# Substitutions in a minibinder against cytochrome b pre-mRNA-processing protein 3

The target was cytochrome b pre-mRNA-processing protein 3 from Sphingomonadales.

Target sequence: MSILSRLFAKADPREAMRPLYNAIVMRGREPHWYAQGGVPDTLDGRFDMIAAILSFLLLRLEGKADHKQESVWLTEIFVEDMDGQLREIGIGDVIVGKHIGKMMSALGGRLTAYRSAVRGGEGLEDVLARNLYRGNPPRAEAMSHVVEGLTAFWEALGFAPAEALLEGRLP

Starting binder sequence: MLYVFAVTVRWMLKSAYSDEDYEEMKDMAKDMIKNSGDSLEKFKDVFAEEYEEHKKKMERLRRQ

A model of the two together, with the target as the first chain:
Amino acid sequence: MSILSRLFAKADPREAMRPLYNAIVMRGREPHWYAQGGVPDTLDGRFDMIAAILSFLLLRLEGKADHKQESVWLTEIFVEDMDGQLREIGIGDVIVGKHIGKMMSALGGRLTAYRSAVRGGEGLEDVLARNLYRGNPPRAEAMSHVVEGLTAFWEALGFAPAEALLEGRLP
Amino acid sequence: MLYVFAVTVRWMLKSAYSDEDYEEMKDMAKDMIKNSGDSLEKFKDVFAEEYEEHKKKMERLRRQ
């Protein structure tokens, strides 16, 4: 960790969650989701995959008062990352604002859906068909790849010490 | 999930640059909360705070 990185972390305490946020993005960018899992390798598909990984992290941190702040910071980093990417491509403030609002609504809906999946209310395959594949699910083997991968990930998150996760060490 | 939804609601409402967009985002945020099984009452202060900020934002935009 560079001296500059440590100084920025002290000036903005949300930066303590940057390693976890970066790990979430890297996990969502793993090629096997796209190649074997059939997630579309498009802007939308990449967003949907990262949002799924983020959702599982937020759910893992859910329900503990001592993780409330970390969940808020992680969500804020995600939103600011999306806002910054849209502004870099020259989209105006009014258009970026409305797009961010709709993306945040979509994140909220995904959190509710994935929560239902991990708590037994809805099948994960059905949730993925809607939220990862946007109504266009892949062939059965590709869907099974993602279902198995995310199921294993969720279970591993349950065994991982929260402290390690918060430092960016994903199972 | 309540505090993550509070962050989400605030960003949705802050995304508006007109009264029409604000009402659209507010309706979407309320639907999101209801669909999650939560009560709108729990978010009453969040909505009130963001409405006051929206009014200030609209006033600034009209003056500039």

All structures and binding outcomes described here were computed, and none was measured.

## Round 1: Y3->E

Binder Y3, in helix 1, rested against target K68. With glutamate there, the design outperformed the start in silico and became the baseline. E3 touched target K68 and V72, and its negative charge probably suited the lysine, although no salt bridge was modelled. Elsewhere, binder W11 gained target I100 and M104, binder Y17 gained target D93, and binder F5 lost target L111.

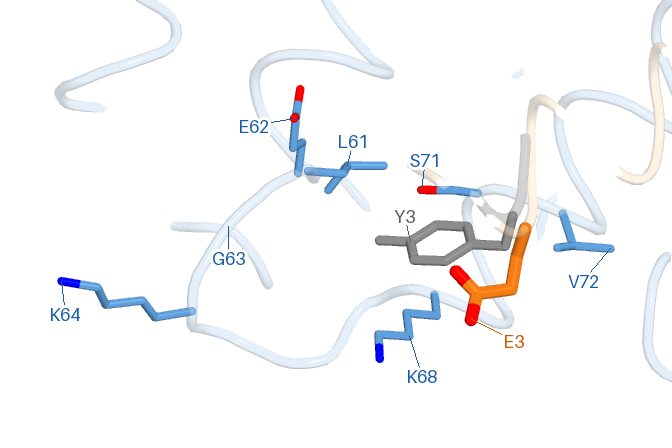
Y3->E near target K68 and V72, with the old side chain gray, the new one orange and target residues blue. The close-ups each come from a single predicted structure, whose polar contacts are dashed; the text counts only contacts that most of the models share.

## Round 2: F5->I

The ring of binder F5 lay over target G108. The isoleucine variant was expected to be a weaker binder than the baseline. I5 made no lasting contact, and binder W11 lost target I100. Glycine leaves a helix surface exposed, which a ring may cover better than a shorter, branched chain.

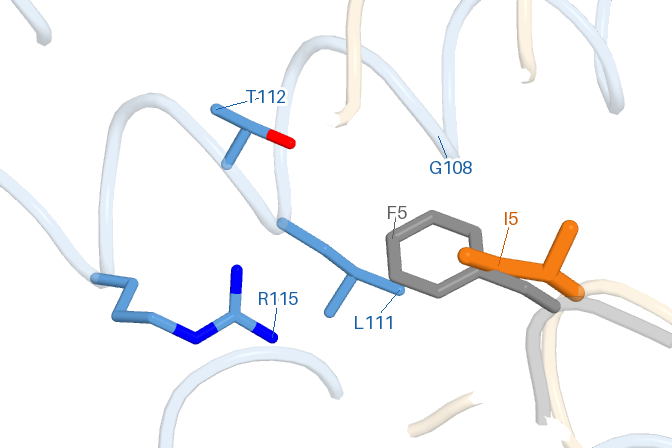
F5->I with target G108, L111, T112 and R115.

## Round 3: E3->Q and D21->T

Binder E3 touched target K68 and V72, while D21, in binder helix 2, formed a salt bridge with target K98. Replacing both made the design underperform greatly in silico. No reliable binding mode emerged. Losing two negative charges beside lysines was a plausible cause, but their effects could not be separated.

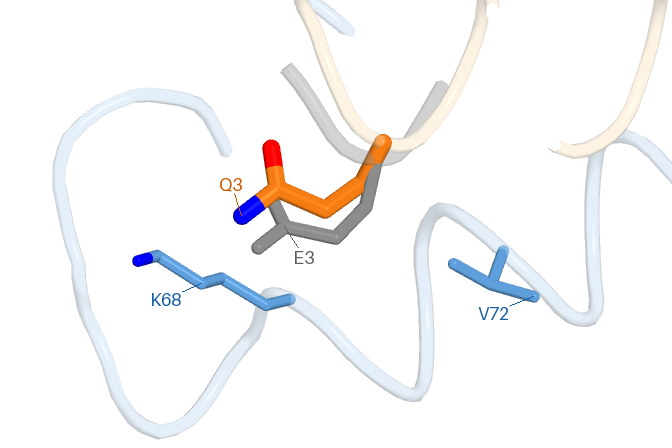
E3->Q beside target K68 and V72.

## Round 4: E3->R and M25->Q

This round altered binder E3, next to target K68 and V72, and binder M25, which covered target G101. A much weaker binder was expected, and its placement was uncertain. Arginine may have repelled the lysine, glutamine may have been too polar for the glycine surface, or both.

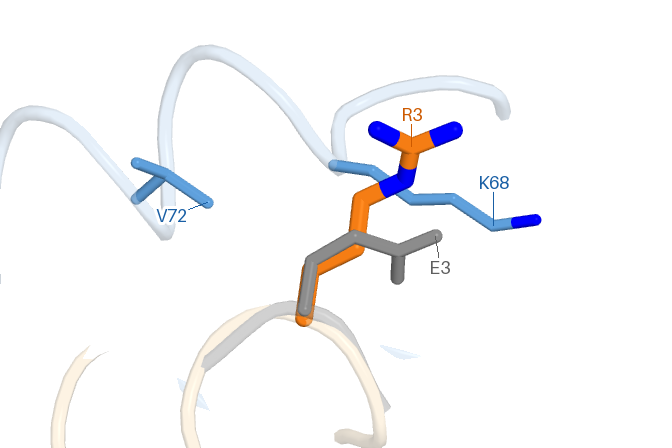
E3->R beside target K68 and V72.

## Round 5: F5->L

Leucine replaced binder F5 over target G108. The variant underperformed the baseline in silico. L5 had no stable partner, binder E3 lost target V72, and binder W11 lost target M104. As with isoleucine, hydrophobicity seemed insufficient without the ring's reach.

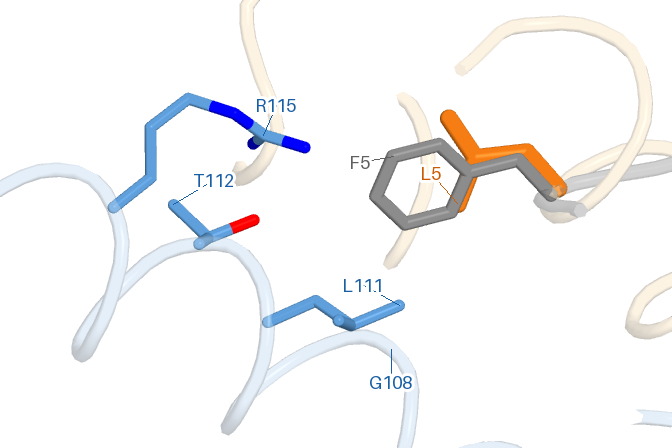
F5->L with target G108, L111, T112 and R115.

## Round 6: M1->I and M32->Y

Binder M1 nestled among target L58, L59, E62 and L111, and binder M32 met target G108. In silico, the double substitution underperformed by a wide margin. The complex could not be modelled with confidence. Flexible methionine may have fitted where a branched chain or rigid ring could not, though neither position was tested alone.

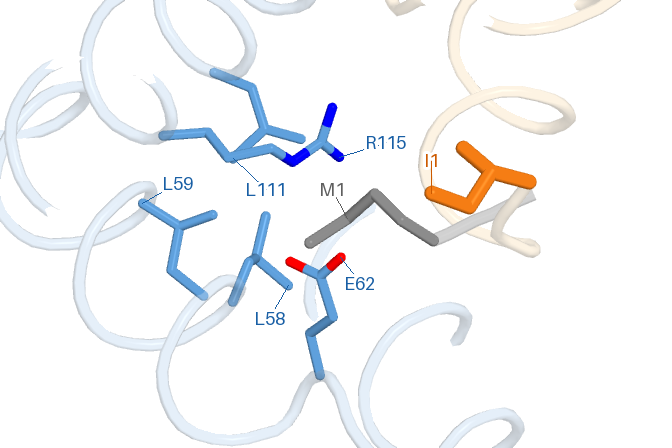
M1->I, overlaid on the earlier design's pose, with target L58, L59, E62 and L111.

## Round 7: E24->Q

Binder E24 formed a salt bridge from helix 2 to target K98. Its neutral counterpart was expected to give a weaker binder. Q24 kept no persistent contact, and binder W11 lost target M104. Because the two side chains are similar in size, the missing charge was the likely cause.

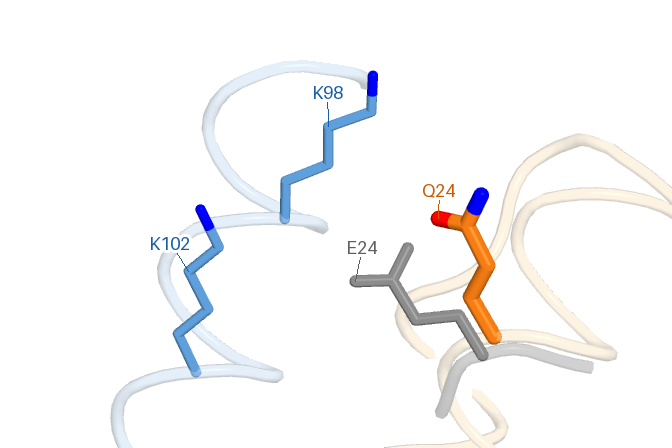
E24->Q near target K98 and K102.

## Round 8: V4->L and S36->T

Binder V4 sat among target L58, S71 and T75, whereas binder S36 only grazed target T112 and R115. The pair of substitutions underperformed severely in silico and left no dependable pose. Leucine might have overfilled the valine's site, but a cost from threonine could not be excluded.

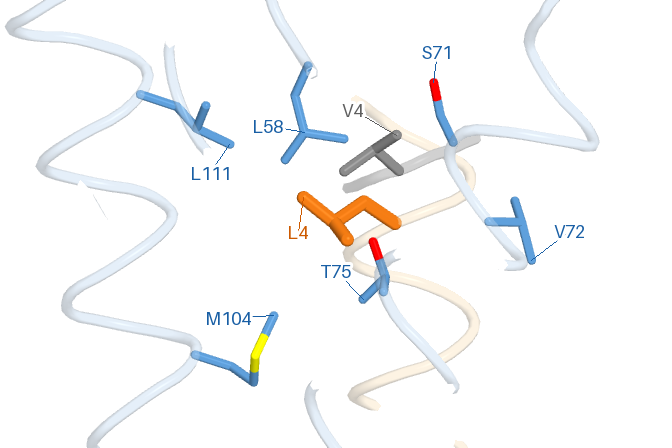
V4->L among target L58, S71 and T75.

## Round 9: E3->Y and V4->I

Binder E3, against target K68 and V72, reverted to tyrosine, and binder V4, against target L58, S71 and T75, became isoleucine. The result was expected to be a far weaker binder than the baseline. It could not be placed reliably. The starting design had formed an interface with Y3, so crowding by isoleucine probably added to the cost of losing glutamate.

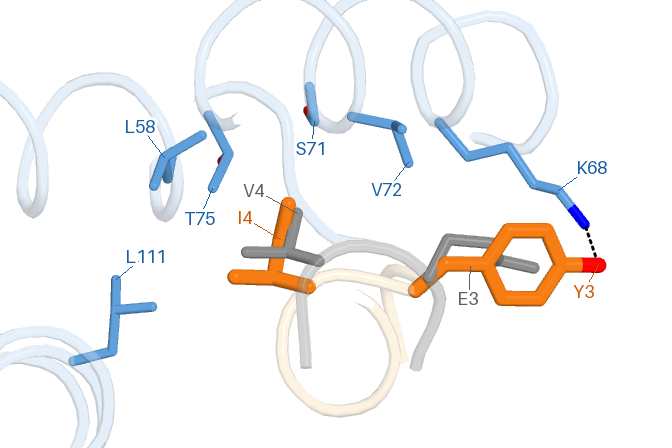
E3->Y and V4->I with target L58, K68, S71, V72 and T75.

## Round 10: T8->N

Binder T8, in helix 1, contacted target M104. With asparagine, the design greatly underperformed in silico, and no credible complex was obtained. Asparagine is more polar and lacks threonine's methyl group, so it was probably a poor partner for methionine.

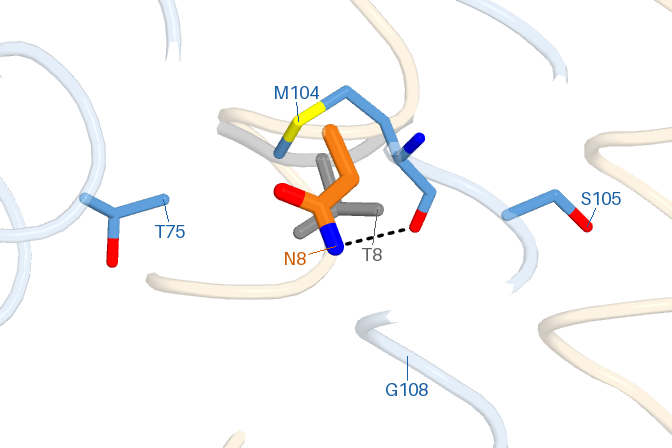
T8->N near target T75, M104, S105 and G108.

## Round 11: S36->Q

Binder S36 made glancing contact with target T112 and R115. A weaker binder was expected with glutamine. Q36 brushed only target T112, a small change that did not clearly explain the result.

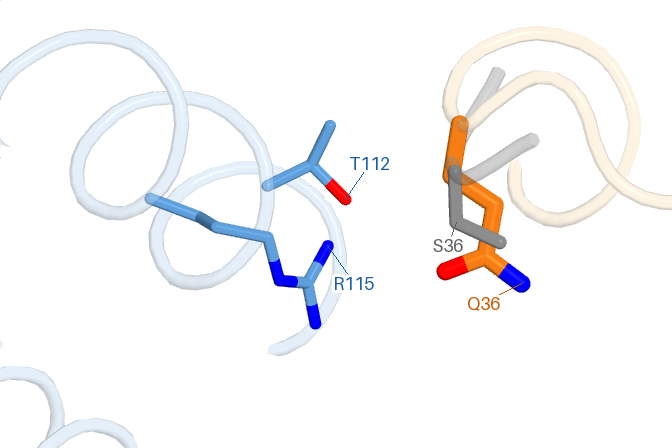
S36->Q beside target T112 and R115.

## Round 12: M25->V

Binder M25 reached from helix 2 to target G101. The valine variant underperformed heavily in silico. Its binding mode was unresolved, but valine may have been too short to reach the glycine, and it is also less favorable in helices.

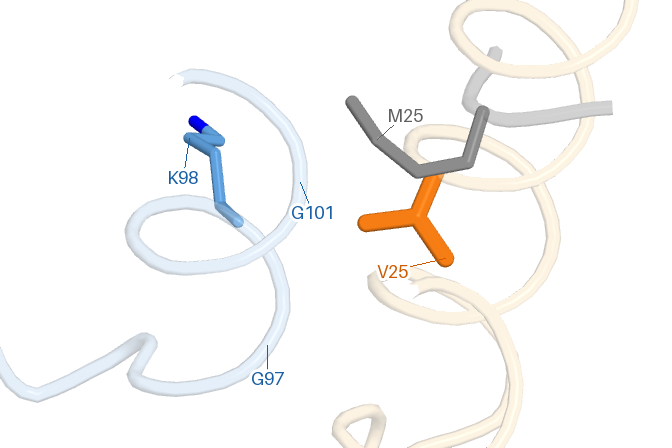
M25->V with target G97, K98 and G101.

## Round 13: M12->E

Binder M12, in helix 1, lay against target M104 and S105. Glutamate was expected to make the design a much weaker binder. No trustworthy pose remained, plausibly because burying a charge beside the target's methionine was costly.

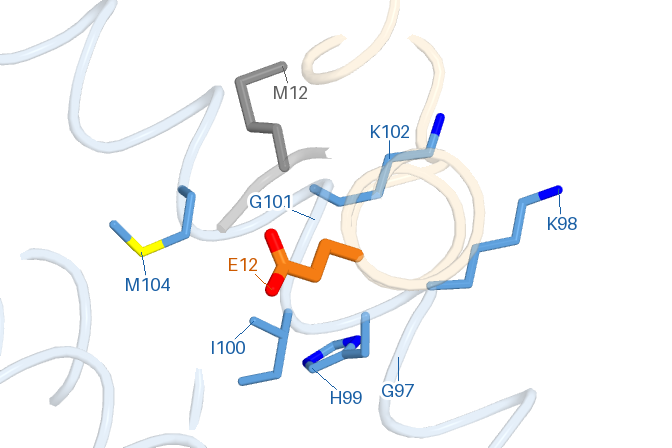
M12->E, overlaid on the earlier design's pose, with target I100, G101 and M104.

## Round 14: T8->L and D38->F

Binder T8 touched target M104, while D38, in a binder loop, had no consistent partner. This variant outperformed the baseline by a large margin in silico, and both substitutions were carried forward. L8 contacted target M104 and L107, and F38 skimmed target R115. Binder F5, W11 and M32 gained target L111, D83 and S105, respectively. Leucine plausibly filled a nonpolar patch and favored the helix, but neither substitution's share was isolated.

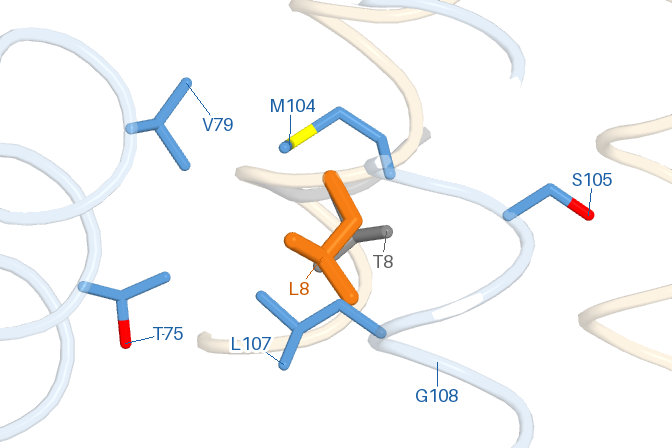
T8->L with target T75, V79, M104 and L107.

## Round 15: S36->A

In the new baseline, binder S36 leaned on target T112 and hydrogen-bonded to it. The alanine variant was expected to be a stronger binder and became the baseline. A36 instead hydrogen-bonded through its backbone to target R115. A small, helix-favoring residue may have let the backbone settle nearer the arginine.

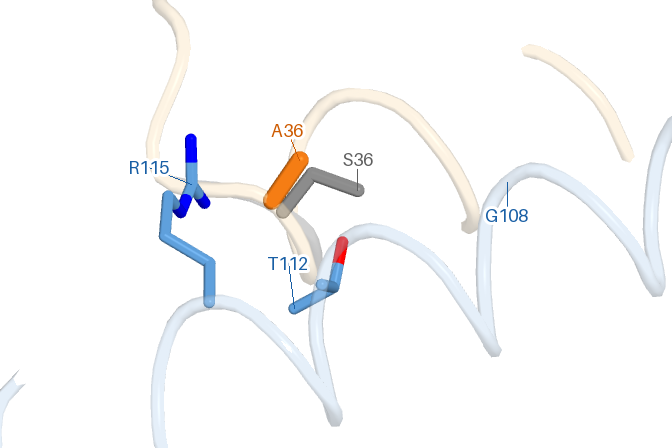
S36->A near target G108, T112 and R115.

## Round 16: L8->M

Binder L8 bridged target M104 and L107. Methionine in its place underperformed in silico. M8 kept both partners and added target G108, so the contacts did not explain the decline. Ordering a more flexible chain may have carried a cost.

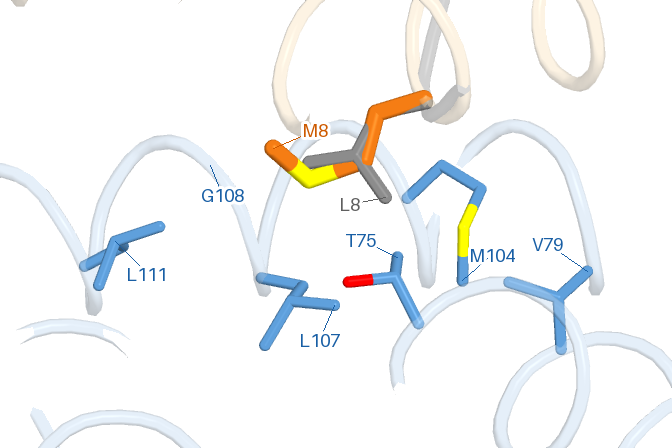
L8->M with target M104, L107 and G108.

## Round 17: V4->S

Binder V4 occupied the space between target L58, S71 and T75. Serine was expected to yield a weaker binder. S4 hydrogen-bonded to target T75 but lost the other partners, while binder M1 exchanged target L58 for R115. The new bond apparently did not repay the lost nonpolar packing.

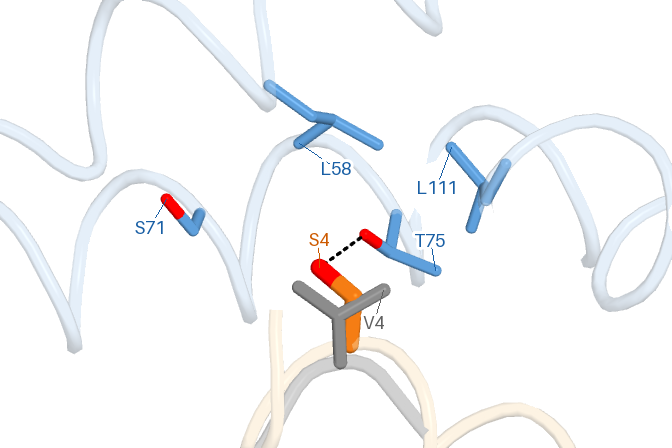
V4->S among target L58, S71, T75 and L111.

## Round 18: E3->D

Binder E3, resting on target K68, was shortened to aspartate. The variant performed about as well as the baseline in silico, and E3 was retained. D3 only brushed target K68 and V72, suggesting that charge mattered more here than close packing.

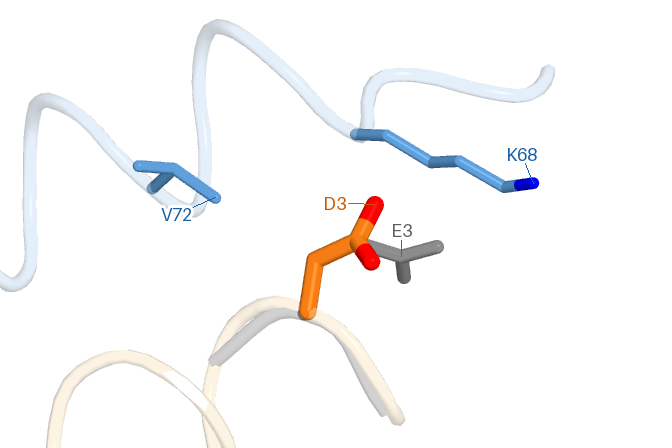
E3->D beside target K68 and V72.

## The design with Y3->E, T8->L, S36->A and D38->F

The best design overall came from round 15. It was expected to be a much stronger binder than the start, and its interface was modelled with confidence.

Final binder sequence: MLEVFAVLVRWMLKSAYSDEDYEEMKDMAKDMIKNAGFSLEKFKDVFAEEYEEHKKKMERLRRQ

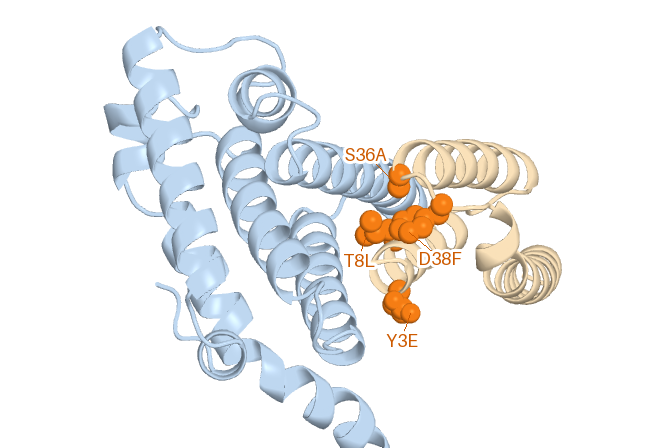
The final complex, with the target pale blue, the binder pale orange and side chains that differ from the start as orange spheres.

## What the predictions favored

The predictions favored a largely nonpolar face on binder helix 1. V4 fitted among target L58, S71 and T75, and binder V7 met target V72, T75 and E76. The binder's aromatic F5 covered target G108 and L111, while its L8, W11 and M12 surrounded target M104. Long, flexible binder methionines extended this surface, with M1 by target L58 and L59, and M25 and M32 over target G101 and G108.

At the edges, the favored binder residues were an acid at position 3 near target K68, acids at 21 and 24 near target K98 (only D21 kept its salt bridge in the final model), and a small alanine at 36. Binder F38 was retained, but its own contribution was unknown.

In the binder, the predictions disfavored serine and probably larger side chains at 4, branched aliphatic residues at 5, asparagine or methionine in place of L8, glutamate at 12, valine at 25, and glutamine at 24 or 36.